# Changes to a minibinder against a TusA family sulfurtransferase

The target is a sulfurtransferase TusA family protein from Pseudomonadota.

Target sequence: MSRRPPSSDDPPAPSGADSPASVEVDQTLDVRSLMCPMPVLKAKVALADLAAGQVLRVLATDPHSVADFEAFCDKTGHELLSSRQNDDVFEFILRRHA

Starting binder sequence: SEYNIEGKVRFRIDDEIEGELKSLDDVIRIFKSLKDGQTIEIETKEGDDEVKVRKEKDAKGRPIYAVKLYGITSVESEDQIRDLFRIWLNLPQ

The predicted pose of the binder on its target:
């Protein structure tokens, strides 16, 4: 069973098997305890220091971050590869646009 | 010290008043001059990014600023406003 191409018949993959957590991360940004809009603003600065196609991992605790990073990526063209939550920690995996 | 931001942004209030801001002090001054419910849009010179702000009141009637920058948040202190714009415009610490 291949998880590379998505299929409507595939069951939901177990945690970790299809996770972008296996994607090579170039930088991790820890913005836990910061409130909106600071997590997205600091991610914007961090992405500007990365090369096109490089990957930023973001750790946040503000639940507004989920919608914020979706809107940010939609506006800027950065790719939101993963948006996951474990307990009160949100993890976002972003790829800098070309 | 005070950041010079001349030439970095343009603003528009309610599609009627337009101008530029020269410093973060100017940002604070124009935010405080807004009437309740009034909206200011601040756009980067390149036109590739913007922040929209509406002046509101919190539950206790104190001024608060609803900020739309990717998501929606509220800021209420001068320090929060300065930090927001310093980071958004990538100004030095």
């Amino acid at each position: 069973m291949s998880r590379r191409p998505p299929s409507s018949d595939d069951p939901p993959a177990p945690s970790g098997a299809d996770s972008p957590a296996s994607v090579e991360v170039d930088q991790t940004l820890d913005v836990r305890s910061l409130m909106c809009p600071m997590p997205v603003l600091k991610a914007k600065v961090a992405l500007a220091d990365l090369a096109a196609g490089q990957v930023l991992r973001v750790l946040a605790t503000d639940p507004h971050s989920v919608a914020d990073f979706e809107a940010f990526c939609d506006k800027t063209g950065h790719e939101l590869l993963s948006s996951r939550q474990n307990d009160d920690v949100f993890e976002f995996i972003l790829r800098r646009h070309a | 010290s005070e950041y010079n931001i001349e030439g970095k942004v343009r603003f528009r209030i309610d599609d009627e008043i337009e101008g530029e801001l020269k410093s973060l002090d100017d940002v604070i001054r124009i935010f405080k001059s807004l009437k309740d419910g009034q909206t200011i849009e601040i756009e980067t010179k390149e036109g590739d990014d913007e922040v929209k702000v509406r002046k509101e009141k919190d539950a206790k009637g104190r001024p608060i600023y609803a900020v739309k920058l990717y998501g929606i948040t509220s800021v209420e202190s001068e320090d929060q406003i300065r930090d927001l714009f310093r980071i958004w415009l990538n100004l030095p610490q």

Nothing here comes from an assay: all structures and effects on binding are a model's predictions.

## Tyr70Ala

In what direction, if any, would Tyr70Ala move binding to the target?

Prediction: Sharply downward, so the starting design remains the running best. Tyr70, in a binder loop, rests against the target's Val40, Phe72 and Lys75. With alanine, the model cannot place the binder reliably. A methyl group probably leaves empty too much of the space that the ring fills.

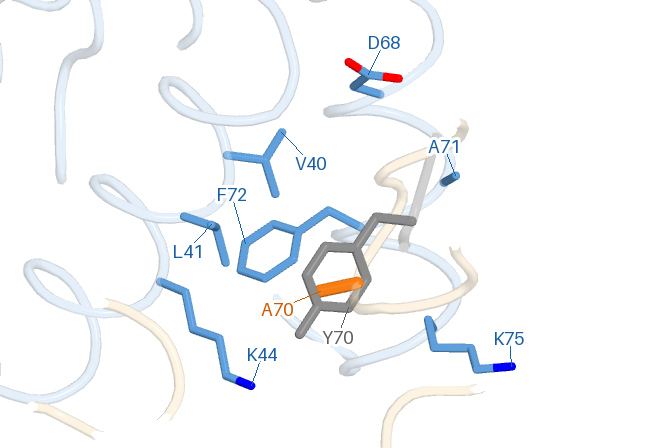
Tyr70Ala, with the old side chain in gray, the new one in orange and target residues, including Val40, Phe72 and Lys75, in blue. Each close-up shows one of several predicted models, with close polar atoms joined by dashes; the text counts only contacts that most of the models share.

## Ile87Leu

Assume Ile87Leu is introduced. Is binding expected to drop?

Prediction: No, it is expected to rise greatly, and this variant becomes the running best. On the binder's second helix, leucine keeps isoleucine's contacts with target Met38 and Leu41 and also reaches Val45. Branching farther from the backbone may fit this hydrophobic patch better. Elsewhere, binder Tyr70, Ile72 and Leu84 gain packing, while Thr73 loses it.

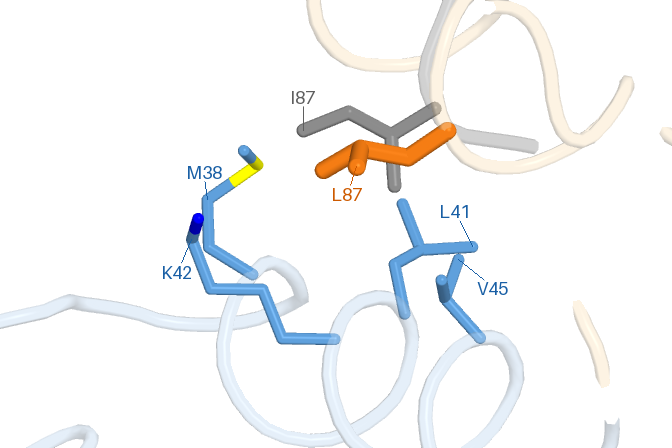
Ile87Leu beside target Met38, Leu41, Lys42 and Val45.

## Asp83Glu

With Asp83Glu, is binding tightened or loosened?

Prediction: Tightened, by the look of it, and the change is carried forward. Either side chain at this second-helix position only grazes target Met38, so local contacts do not explain the gain. Other contacts shift, including a new salt bridge between binder Glu50 and target Lys75.

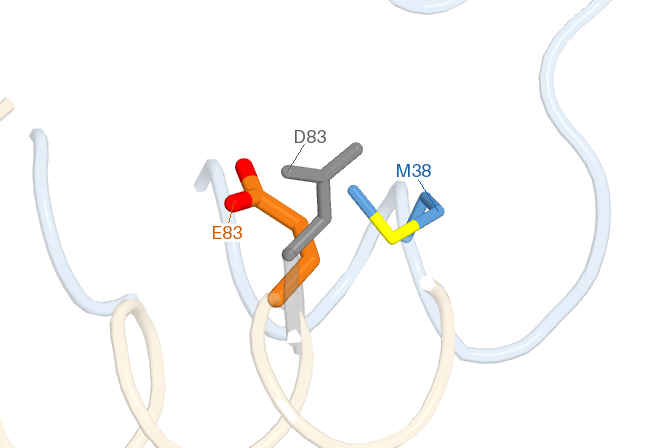
Asp83Glu beside target Met38.

## Asp49Tyr/Tyr70Arg

If Asp49Tyr/Tyr70Arg is introduced, what happens to binding?

Prediction: Binding decreases steeply, and neither change is kept. In the running best, Asp49 on the fourth strand lies at the fringe of target Lys44 and Lys75, while binder Tyr70 meets both lysines, Val40, Ala71 and Phe72. The variant has no dependable modelled pose. Removing an acid and adding a base near lysines may cause repulsion, but the two effects cannot be separated here.

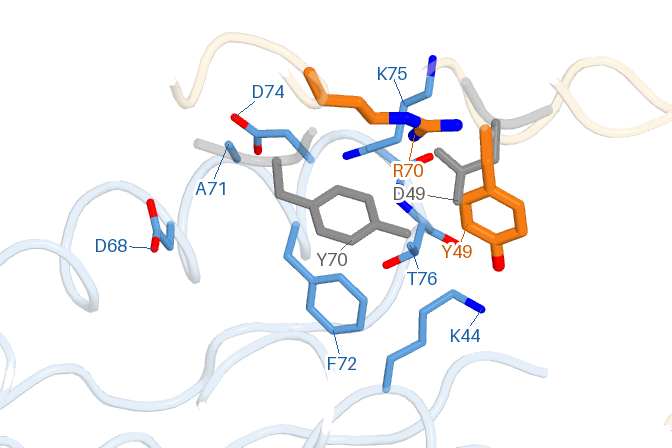
Asp49Tyr/Tyr70Arg laid onto the earlier design's pose, with target residues including Lys44, Ala71, Phe72 and Lys75.

## Trp88His

Does Trp88His improve this binder's affinity for the target?

Prediction: No, computed affinity drops a long way, so tryptophan stays. Trp88, on the second helix, lies against target Leu41 and Lys44, and its backbone hydrogen-bonds to that lysine. Histidine keeps this bond and adds another to Lys44, but loses the packing. The broad nonpolar ring seems to be worth more than an extra polar contact.

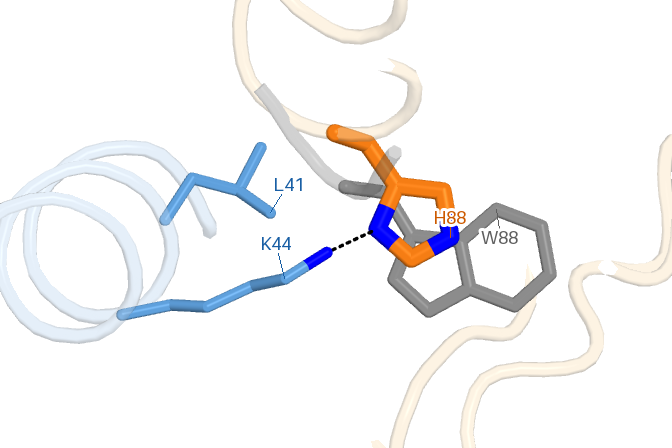
Trp88His beside target Leu41 and Lys44.

## Glu50Ser

Is the Glu50Ser variant going to bind the target worse?

Prediction: No, about equally, and the running best is unchanged. Glu50, on the binder's fourth strand, forms a salt bridge with target Lys75, whereas serine makes no lasting contact. Either the bridge contributes little, or new packing by binder Tyr70 and Ile72 offsets its loss.

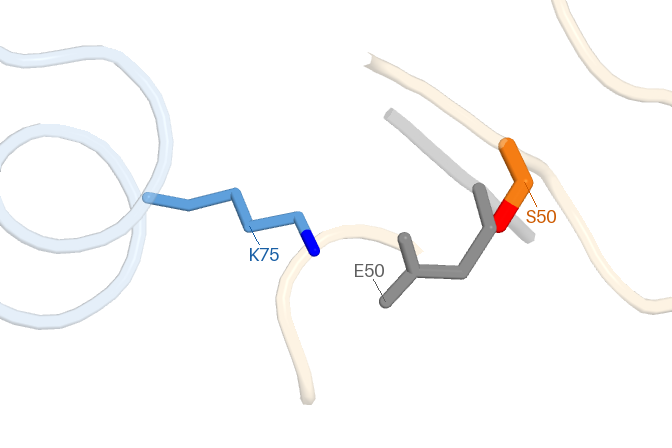
Glu50Ser beside target Lys75.

## Asp49Val

Which way, if any, would Asp49Val move binding?

Prediction: Far downward, so aspartate is retained. Binder Asp49 only brushes target Lys44 and Lys75, and valine has no consistent partner. Such light contacts do not account for so large a loss. One possibility is that the negative charge attracts the lysines without needing close packing.

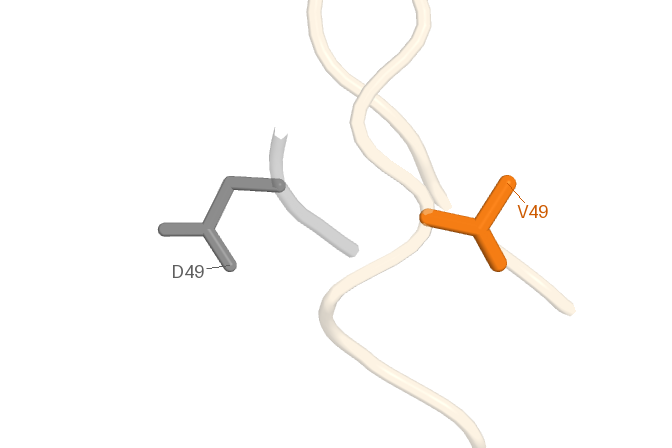
Asp49Val, with the old binder laid onto the new pose and no target residue near enough to draw.

## Tyr70Gln

Suppose Tyr70Gln is introduced. Is binding predicted to drop?

Prediction: Yes, heavily, and the running best stands. Tyrosine spans target Val40, Lys44, Ala71, Phe72 and Lys75, while glutamine leaves the binder's placement uncertain. Since alanine fares similarly, the site probably needs a broad aromatic face, which a flexible polar chain cannot supply.

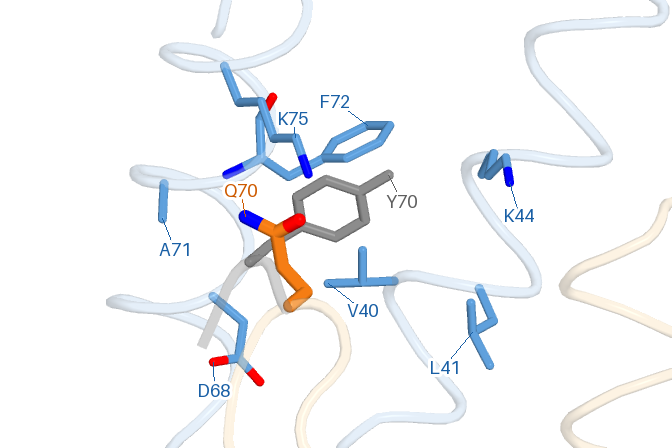
Tyr70Gln among target residues including Val40, Lys44, Ala71, Phe72 and Lys75.

## Trp88Ile

Does Trp88Ile tighten or loosen binding?

Prediction: It appears to loosen it greatly, and the change is dropped. Isoleucine preserves the contact with target Leu41 and the backbone hydrogen bond to Lys44, but no longer packs against that lysine. Binder Glu50 also loses its salt bridge. Taken with histidine, this suggests that the position needs tryptophan's size as well as its nonpolar character.

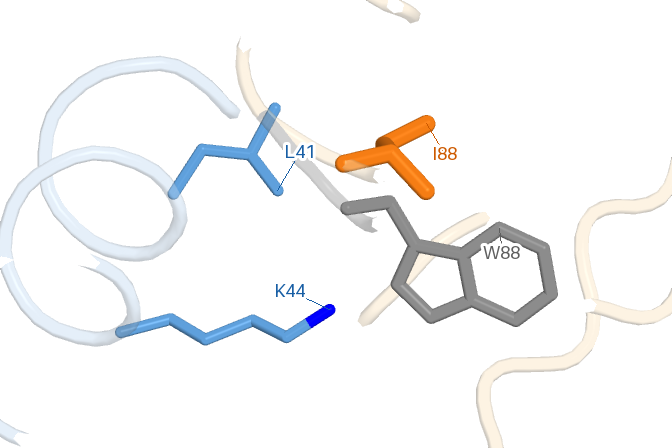
Trp88Ile beside target Leu41 and Lys44.

## Asp49Gly

What happens to binding once Asp49Gly is introduced?

Prediction: Binding decreases sharply, so Asp49 stays. Glycine gives up the faint contacts with target Lys44 and Lys75, and the neighbouring binder Glu50 loses its bridge to Lys75. Glycine may also destabilize the strand, but the missing carboxylate is the explanation it shares with valine.

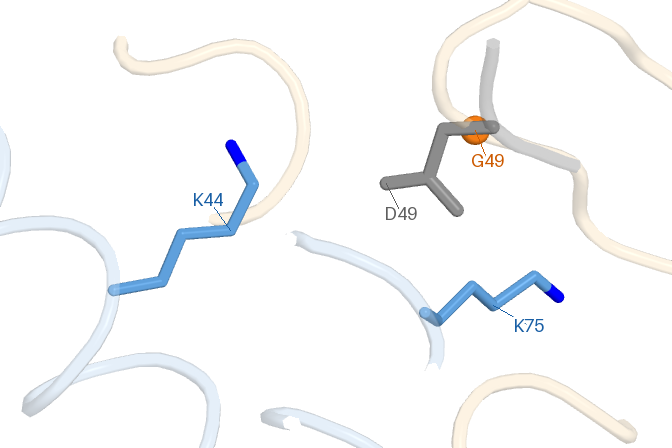
Asp49Gly beside target Lys44 and Lys75.

## Glu50Tyr/Leu87Ile

Would Glu50Tyr/Leu87Ile improve affinity for the target?

Prediction: No, modelled affinity drops steeply, and the pair is set aside. Tyrosine replaces the salt bridge to target Lys75 with a glancing contact. Isoleucine still meets target Met38 and Leu41 but trades Val45 for Lys42. The earlier Ile87Leu result points toward position 87, although this pair alone cannot assign the loss.

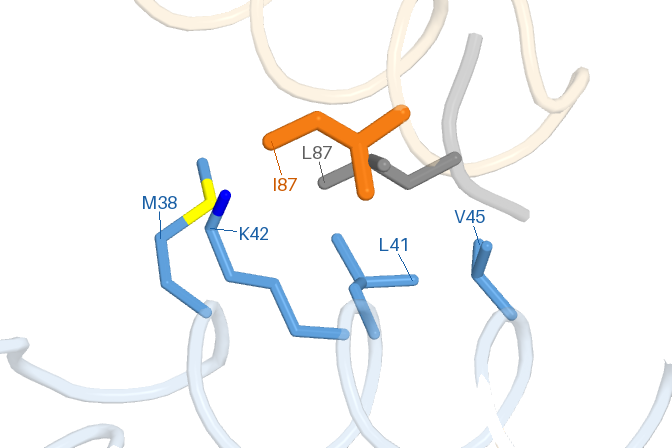
The Leu87Ile change beside target Met38, Leu41, Lys42 and Val45.

## Thr73Glu

Will the Thr73Glu variant bind the target worse?

Prediction: No, about equally, and threonine is kept. Thr73, on the binder's sixth strand, sits against the target loop at Cys36 and Pro37 and hydrogen-bonds to the Cys36 backbone. Glutamate merely skims Cys36. These contacts seem replaceable, perhaps because binder Tyr70 and Ile72 pick up packing elsewhere.

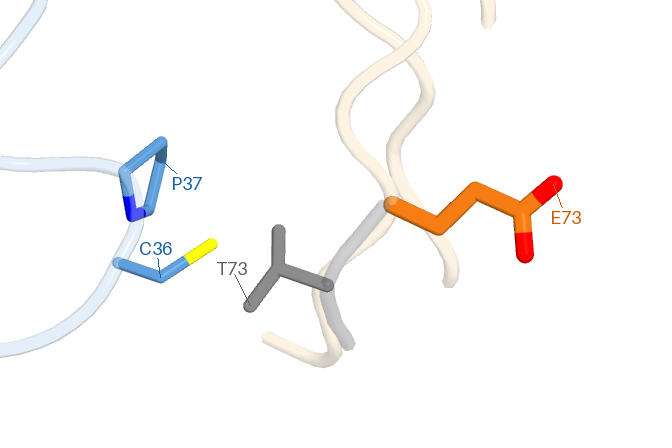
Thr73Glu beside target Cys36 and Pro37.

## Ile72Asp/Glu76Ile

In what direction, if any, would Ile72Asp/Glu76Ile move binding?

Prediction: Upward, and both changes join the running best. In the binder loop, Ile72 hardly reaches target Cys36, whereas Asp72 packs against and hydrogen-bonds to target His64, and its backbone bonds to Asp68. On the sixth strand, Glu76 has no regular partner and Ile76 just grazes target Pro37. Binder Gly71 and Ser74 gain hydrogen bonds to target Asp68 and Cys36, respectively. This polar network is a plausible cause, but neither change is tested alone.

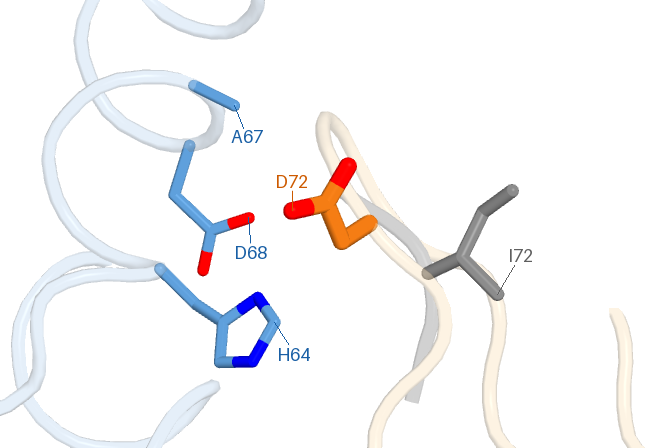
The Ile72Asp change beside target His64, Ala67 and Asp68.

## Leu87Ile

Assume Leu87Ile is introduced by itself. Is binding expected to drop?

Prediction: Yes, by a wide margin, so leucine remains. Leu87 now lies against target Leu41, Lys42 and Val45, while isoleucine meets only Met38 and Leu41. Isoleucine misses Val45 in every comparison, which suggests that reaching it is what separates these equally sized side chains.

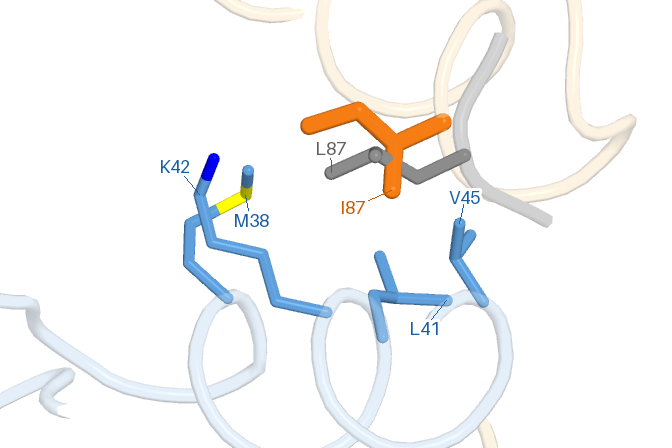
Leu87Ile beside target Met38, Leu41, Lys42 and Val45.

## Glu50Ile

With Glu50Ile, is binding tightened or loosened?

Prediction: Seemingly neither, and the running best holds. Isoleucine cannot form glutamate's salt bridge and makes only marginal contact with target Lys75. Binder Asp49 takes up a bridge to that lysine, which may compensate.

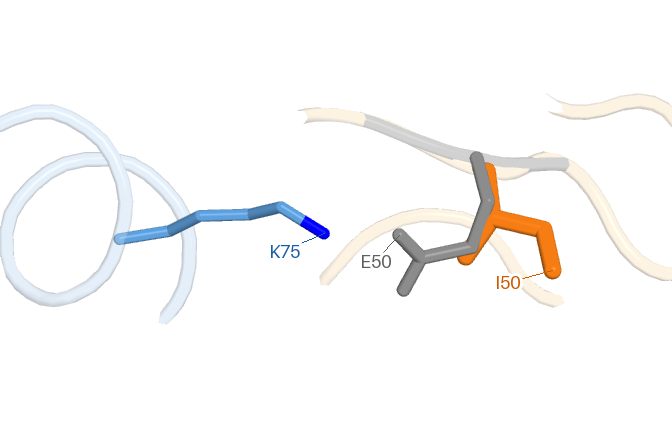
Glu50Ile beside target Lys75.

## Glu50Tyr

If Glu50Tyr is introduced alone, what happens to binding?

Prediction: Binding stays roughly put, and glutamate is retained. Tyrosine scarcely meets target Lys75, and binder Asp49 again takes over the salt bridge. This supports reading Leu87Ile as the costly half of the earlier pair, though the running best has changed since then.

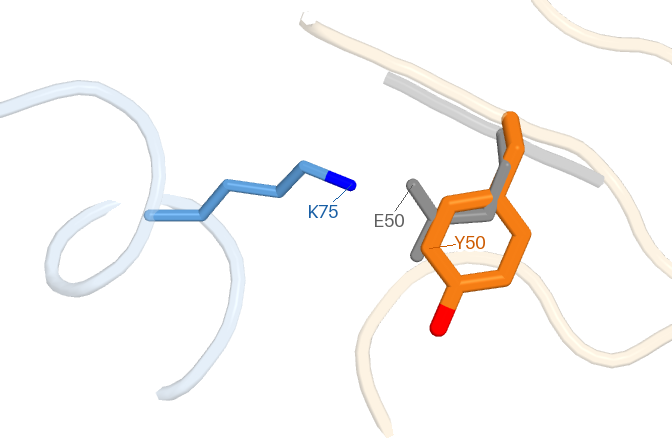
Glu50Tyr beside target Lys75.

## The overall best design

The best design carries Ile72Asp/Glu76Ile/Asp83Glu/Ile87Leu and is predicted to bind far better than the start.

Final binder sequence: SEYNIEGKVRFRIDDEIEGELKSLDDVIRIFKSLKDGQTIEIETKEGDDEVKVRKEKDAKGRPIYAVKLYGDTSVISEDQIRELFRLWLNLPQ

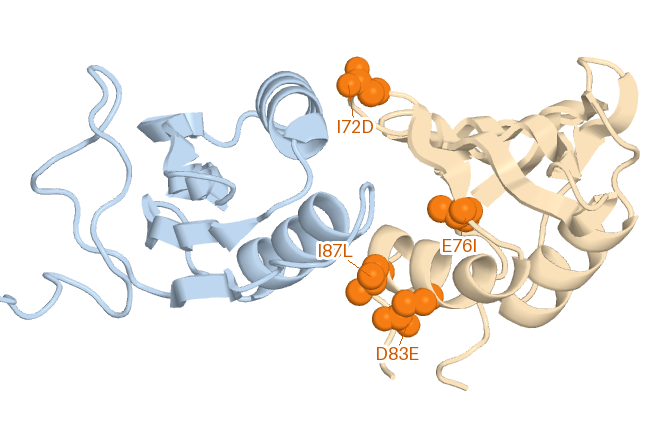
The whole final complex, with the target in pale blue, the binder in pale orange and side chains that differ from the start as orange spheres.

## What this target wants from a binder

The predictions favor three well-fitted side chains against the target's helices: tyrosine at binder position 70 on target Val40, Ala71, Phe72 and Lys75; leucine at 87 on target Leu41, Lys42 and Val45; and tryptophan at 88 by target Leu41 and Lys44. They also favor aspartate at 49, near the target's lysines, despite its modest contacts.

Glutamate at 83 brings a predicted gain that its own contacts leave unexplained. So far as Asp72 and Ile76 go, they are favored as a pair, with the binder loop hydrogen-bonding to target His64 and Asp68. Positions 50 and 73 tolerate the replacements tried, so a visible salt bridge or hydrogen bond need not be essential.

The predictions argue against removing the ring at 70, shrinking the side chain at 88, placing isoleucine at 87 or giving up the acid at 49.